# Side-chain replacements in a minibinder against an HxlR family regulator

The surface covered by this binder is largely helical. It belongs to an HxlR family transcriptional regulator from Pseudomonadota, and it presents a stretch of aliphatic and aromatic side chains interspersed with charged ones.

Target sequence: MTEDVRSPPADVFKEACISRRILESLADKWALLLIHRLASGPARTAELRRCIGGISEKMLIQTLRRLERNGFVVRRSFNEVPPRVEYSLTALGASLSEPIRAFDTWVERNIAAVTAAQQAFDGRKD

Starting minibinder, 65 residues in three helices: SRRDEILDDYALGMRGQIFYHLARNGLGPPREVVAVLRDMARQARNPEFAKMLRELADEVERENQ

The predicted pose of the binder on its target:
Amino acid sequence: MTEDVRSPPADVFKEACISRRILESLADKWALLLIHRLASGPARTAELRRCIGGISEKMLIQTLRRLERNGFVVRRSFNEVPPRVEYSLTALGASLSEPIRAFDTWVERNIAAVTAAQQAFDGRKD
Amino acid sequence: SRRDEILDDYALGMRGQIFYHLARNGLGPPREVVAVLRDMARQARNPEFAKMLRELADEVERENQ
């Protein structure tokens, strides 16, 4: 039995793997935007595509599958006519609501400065 | 496009807040989170997002002295 307290235990590698998995799951902007929208409630793919302008249906489905595989989103299929499929956040996905709200609050408080910086950047020609 | 550039910064800001909260809750190694936050600050096109990300990194570093 090694001295787990004095050296990095296997738990440290496990924690690093979890952090890396989370980082990889949230690496693209579509995943983050989908989590942000789903924090407001369940949605169908058509609703998600309308809300997140610029995402293709292929990219939307691929991103949703990745989020589902990694435990952030759950897919629910209703046996109706026509068939209905909804996506929603898992408990893990919903736990991201706190940092998402913190970011939204920061944006609300800084929107004038953000807008000014964007306009100054867009005015540069070099 | 211009919309894609705005969405890129927005995504960086949200990702930064998420990684900050991971470090605060013991779910991410603080030194790795600091490095990631600083790299994201270098990627941000809008300097206000870059500033926010640097401030988050500095806070994580300070809290884990």

Binder helix 1 lies across target residues including L23, K29, L32, P99 and F103. The loop that follows passes target S19, while binder helix 3 meets target F103, W106 and V114. All structures and binding effects described here come from computation rather than measurement. Each design makes one replacement in the best design so far.

## F49L

Binder F49, in helix 3, rests against target F103, W106 and V114. What is modeled here is F49L, and it appears to impair binding severely. No reliable pose emerges. Leucine is hydrophobic but probably cannot reproduce the broad face of a ring. F49 stays.

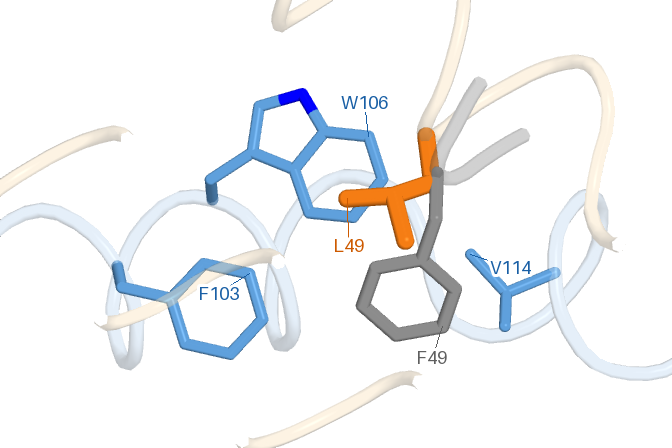
F49L beside target F103, W106 and V114, with the old side chain gray, the new one orange and target residues blue. In every panel, a dashed line is a polar contact in that particular model; the description keeps to bonds found in a majority of the models.

## R2L

Binder R2, at the start of helix 1, forms a salt bridge with target D122. Should the binder carry R2L, its predicted affinity will hold about steady. Leucine only grazes target Q118 and D122, which suggests that the bridge contributes little. R2 is retained.

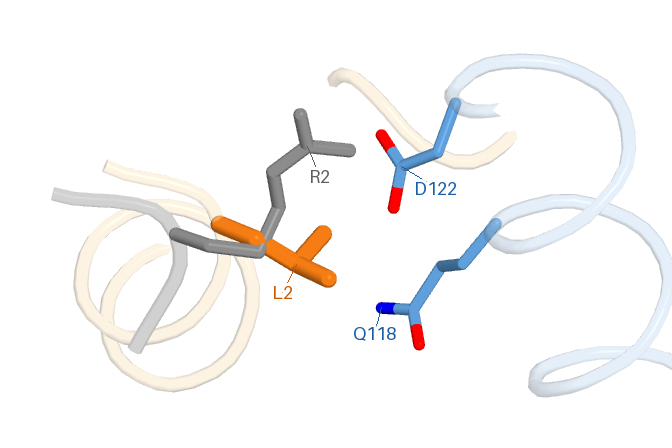
R2L near target Q118 and D122, with the old binder superimposed on the new pose.

## F49Y

The F49Y variant, built from the starting design, adds a hydroxyl to the binder ring that meets target F103, W106 and V114. It is predicted to be the stronger binder. Tyrosine keeps the same partners, while binder L27 loses its backbone hydrogen bond to target S19 and binder E48 leaves target W106. These contacts do not explain the gain. F49Y is carried forward.

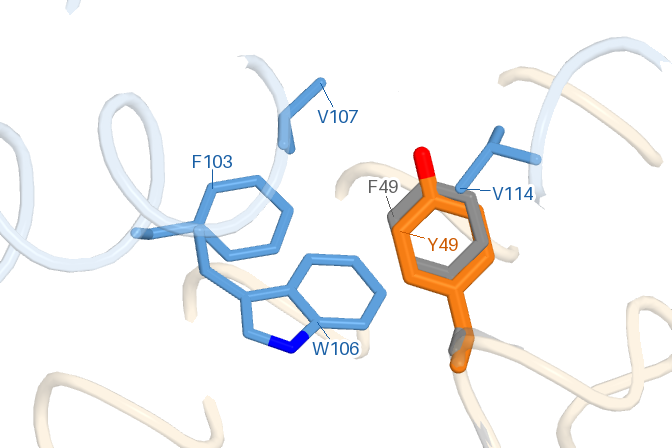
F49Y with target F103, W106, V107 and V114.

## D4P

Binder D4, in helix 1, pairs with the positive charge of target K29. For the D4P variant, computed affinity falls relative to the best design so far. Proline makes no lasting target contact, and the salt bridge from binder D8 to K29 also disappears. Losing both charge pairs is the likely cost, perhaps with some distortion of the helix. D4 stays.

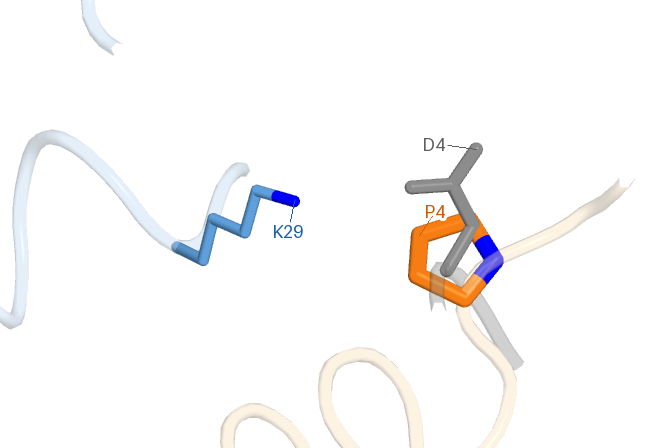
D4P and target K29.

## G13L

Binder G13, midway along helix 1, just brushes target F103. The expectation from modeling is that G13L weakens binding greatly. The binder can no longer be placed with confidence. Glycine may allow a close approach that leaves no room for leucine, and it is kept.

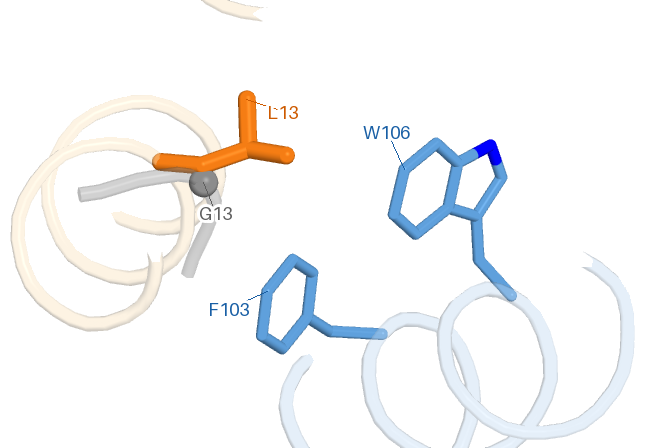
G13L with target F103 and W106.

## Y49I

Binder Y49 lies against target F103, W106 and V114. When Y49I is modeled, it appears to impair binding sharply. No dependable complex is obtained. Isoleucine branches close to the backbone and probably cannot cover the surface that the ring covers. Y49 remains.

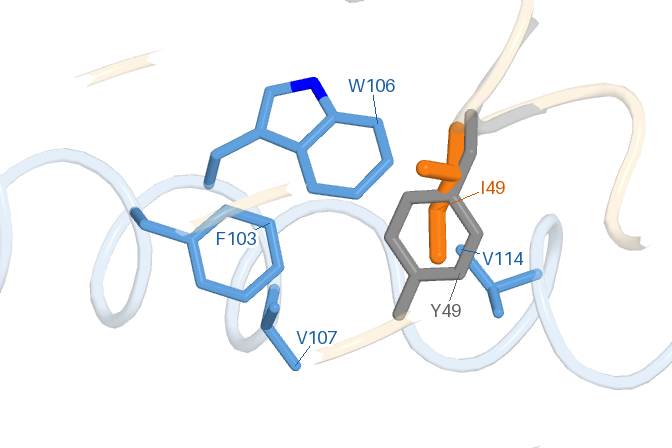
Y49I with target F103, W106, V107 and V114.

## L7I

Binder L7, in helix 1, leans on target K29. Should the binder carry L7I, its affinity is predicted to stay much the same. Isoleucine preserves that contact, and binder R3 gains a hydrogen bond to the backbone of target G53 without evident benefit. Either isomer seems to supply enough nonpolar surface. L7 is kept.

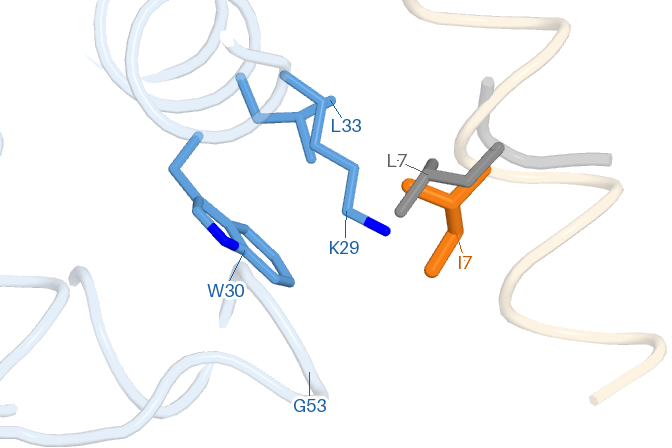
L7I with target K29, W30, L33 and G53.

## Y10I

Binder Y10, in helix 1, contacts target L33 and F103 and hydrogen bonds to target D104. Built from the best design so far, the Y10I variant is the weaker binder in the prediction. Of those partners, isoleucine keeps only F103. New contacts from binder P29 to target A16 and binder E48 to target W106 apparently cannot make up for tyrosine's reach and hydroxyl. Y10 stays.

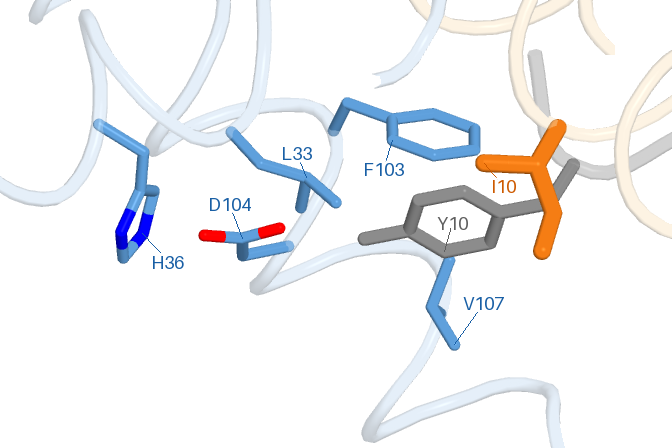
Y10I with target L33, H36, F103, D104 and V107.

## Y49V

The ring of binder Y49 spans target F103, W106 and V114. For the Y49V variant, predicted affinity falls steeply. The model gives no trustworthy pose. Valine fares like leucine and isoleucine, which suggests that hydrophobicity alone is insufficient and that this aromatic patch prefers an aromatic partner. Y49 is retained.

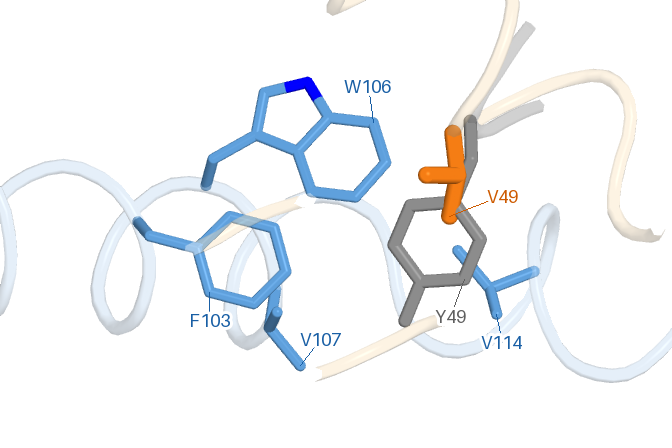
Y49V with target F103, W106, V107 and V114.

## M14H

Binder M14 extends from helix 1 to target L32, H36, I100 and F103. The prediction is that M14H weakens binding drastically. The bound arrangement becomes uncertain. A flexible, nonpolar methionine can adapt to this mostly hydrophobic site, whereas a rigid, polar histidine probably cannot. M14 stays.

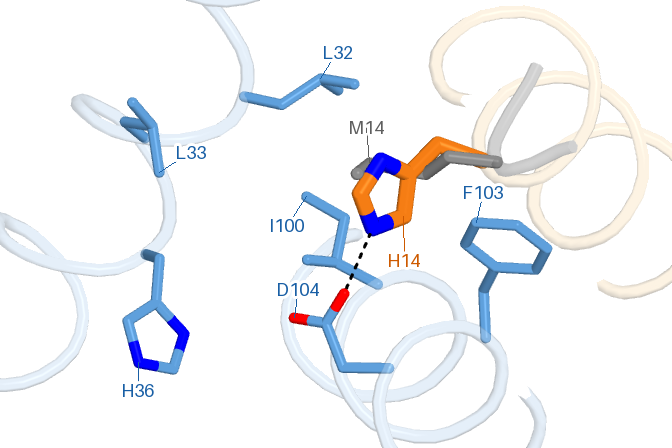
M14H with target L32, L33, H36, I100, F103 and D104.

## D8F

Binder D8, in helix 1, makes a salt bridge with target K29. The replacement modeled is D8F, and it appears to impair binding heavily. No convincing pose is found. Phenylalanine removes the charge and adds bulk, and either could be responsible, although D4P also points to the value of pairing with K29. D8 remains.

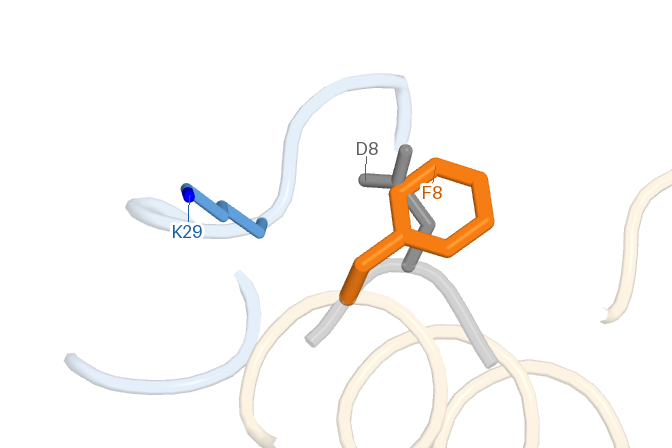
D8F and target K29.

## G28L

Binder G28, in the loop after helix 1, has no persistent contact with the target. Should the binder carry G28L, its predicted affinity will rise substantially. Leucine settles against target S19 and I22, probably extending the interface by burying surface that glycine cannot reach. G28L is carried forward alongside F49Y.

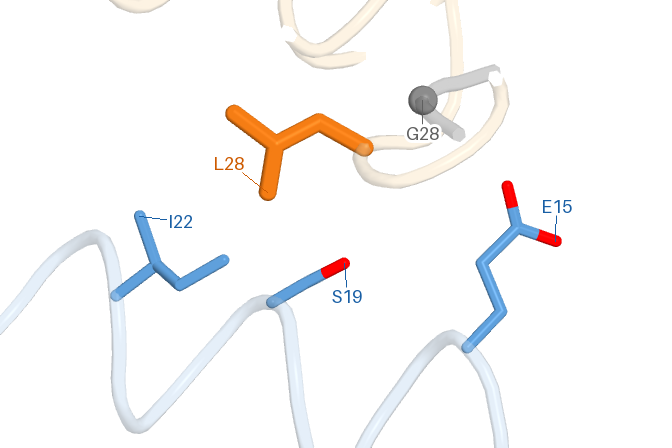
G28L with target E15, S19 and I22.

## H21R

Binder H21, late in helix 1, sits against target E98 and P99. The H21R variant, built from the best design so far, is computed to be the weaker binder. Arginine still touches P99 and now forms a salt bridge with E98. That bridge may not repay the cost of immobilizing a long side chain and giving up the compact ring's fit. H21 stays.

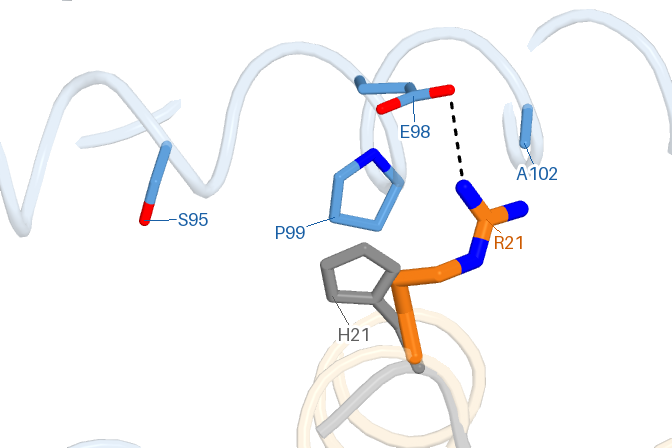
H21R with target S95, E98, P99 and A102.

## Y49F

With G28L in place, binder Y49 still meets target F103, W106 and V114. For the Y49F variant, modeled affinity falls. Phenylalanine has the same neighbors, while binder I18 shifts from target I100 to L96. The hydroxyl is thus favored in both backgrounds, though no hydrogen bond to the target accounts for it. Y49 is kept.

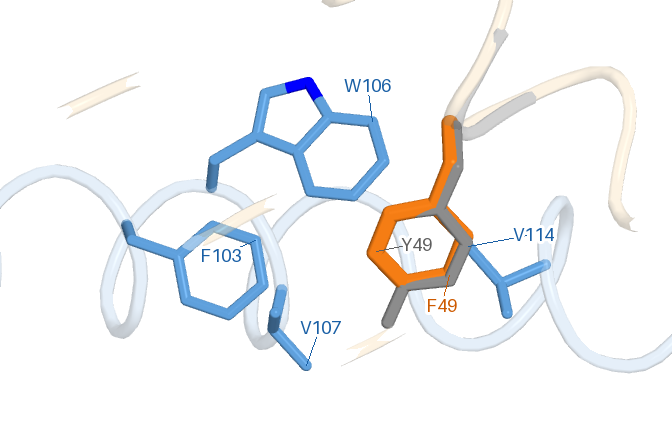
Y49F with target F103, W106, V107 and V114.

## Y10R

Binder Y10 now touches target L33, F103 and V107 and hydrogen bonds to target D104. Y10R is expected to weaken binding greatly. Arginine keeps F103 and forms a salt bridge with D104, but loses L33 and V107. Taken with Y10I, this suggests that the site suits a ring with a polar tip, which neither substitute offers. Y10 remains.

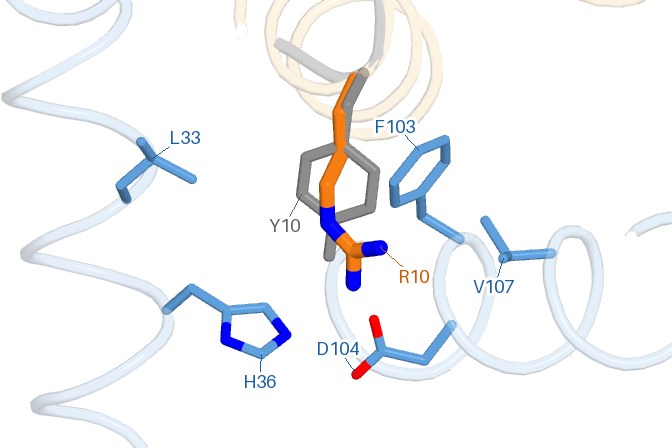
Y10R with target L33, H36, F103, D104 and V107.

## P30K

Binder P30 begins helix 2 and makes no stable target contact. What is modeled is P30K, and it appears to leave binding essentially unaffected. Lysine finds no steady partner either, and binder L28 loses touch with target I22 at no apparent cost. The position seems peripheral, and P30 is retained.

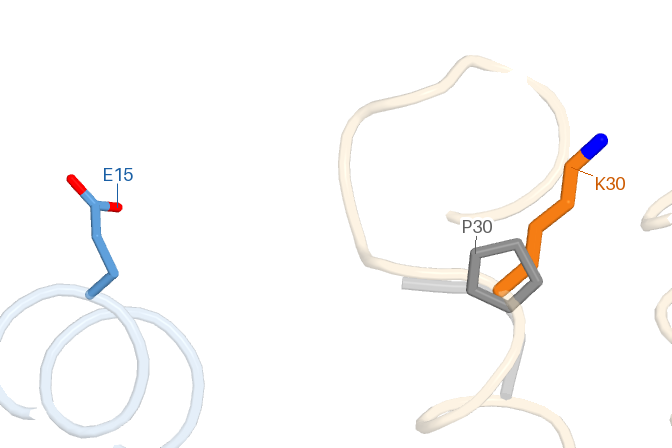
P30K and target E15.

## V36E

Binder V36, in helix 2, has no regular partner on the target. Should the binder carry V36E, its computed affinity will rise. Glutamate also stays clear of the target, so contacts do not explain the result. It favors helices more than valine does and might stabilize the binder's own fold. V36E is carried forward.

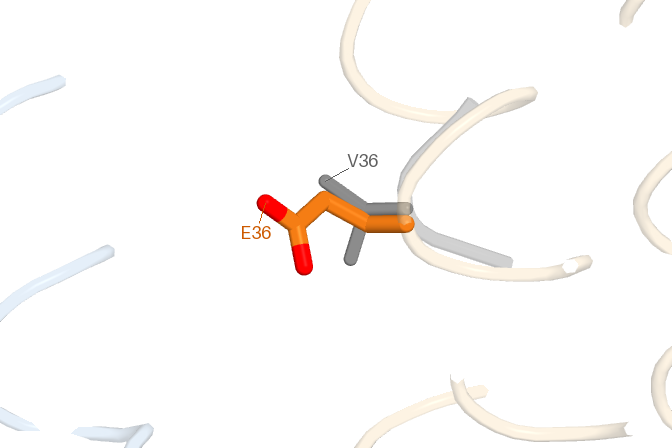
V36E, with no target residue close enough to be drawn.

## G28L/V36E/F49Y and what the target wants

The best design overall is G28L/V36E/F49Y. It is predicted to bind far better than the starting design, and its interface is modeled with confidence.

Final sequence: SRRDEILDDYALGMRGQIFYHLARNGLLPPREVVAELRDMARQARNPEYAKMLRELADEVERENQ

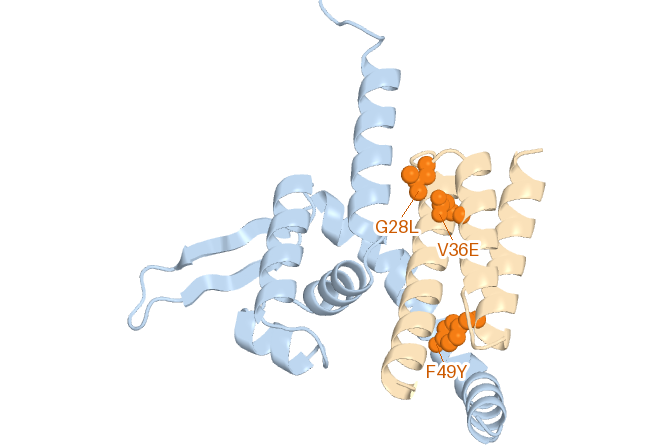
The whole final complex, with the target pale blue, the binder pale orange and the G28L/V36E/F49Y side chains as orange spheres.

The predictions favor an interface centered on target F103 and carried by binder positions 10, 14 and 49. Position 10 does best with tyrosine, which in the final model covers target L33, F103 and V107 and hydrogen bonds to target H36 and D104. Position 14 favors flexible, nonpolar methionine over histidine. Position 49 calls for an aromatic ring against target F103, W106 and V114, with tyrosine ahead of phenylalanine.

Around this center, the predictions favor aspartates at binder positions 4 and 8 near target K29, glycine at 13 and histidine at 21. Leucine at binder position 28 adds a patch that reaches target S19, I22 and L23 in the final model, and glutamate at 36 appears to help indirectly. Binder positions 2, 7 and 30 tolerate the replacements tried.

The changes to avoid in the binder, according to the predictions, are aliphatic side chains at 49, bulk at 13, a polar ring at 14, proline at 4 and phenylalanine at 8. They also disfavor isoleucine at 10 and arginine at 10 or 21, where a new salt bridge does not compensate for the ring it replaces.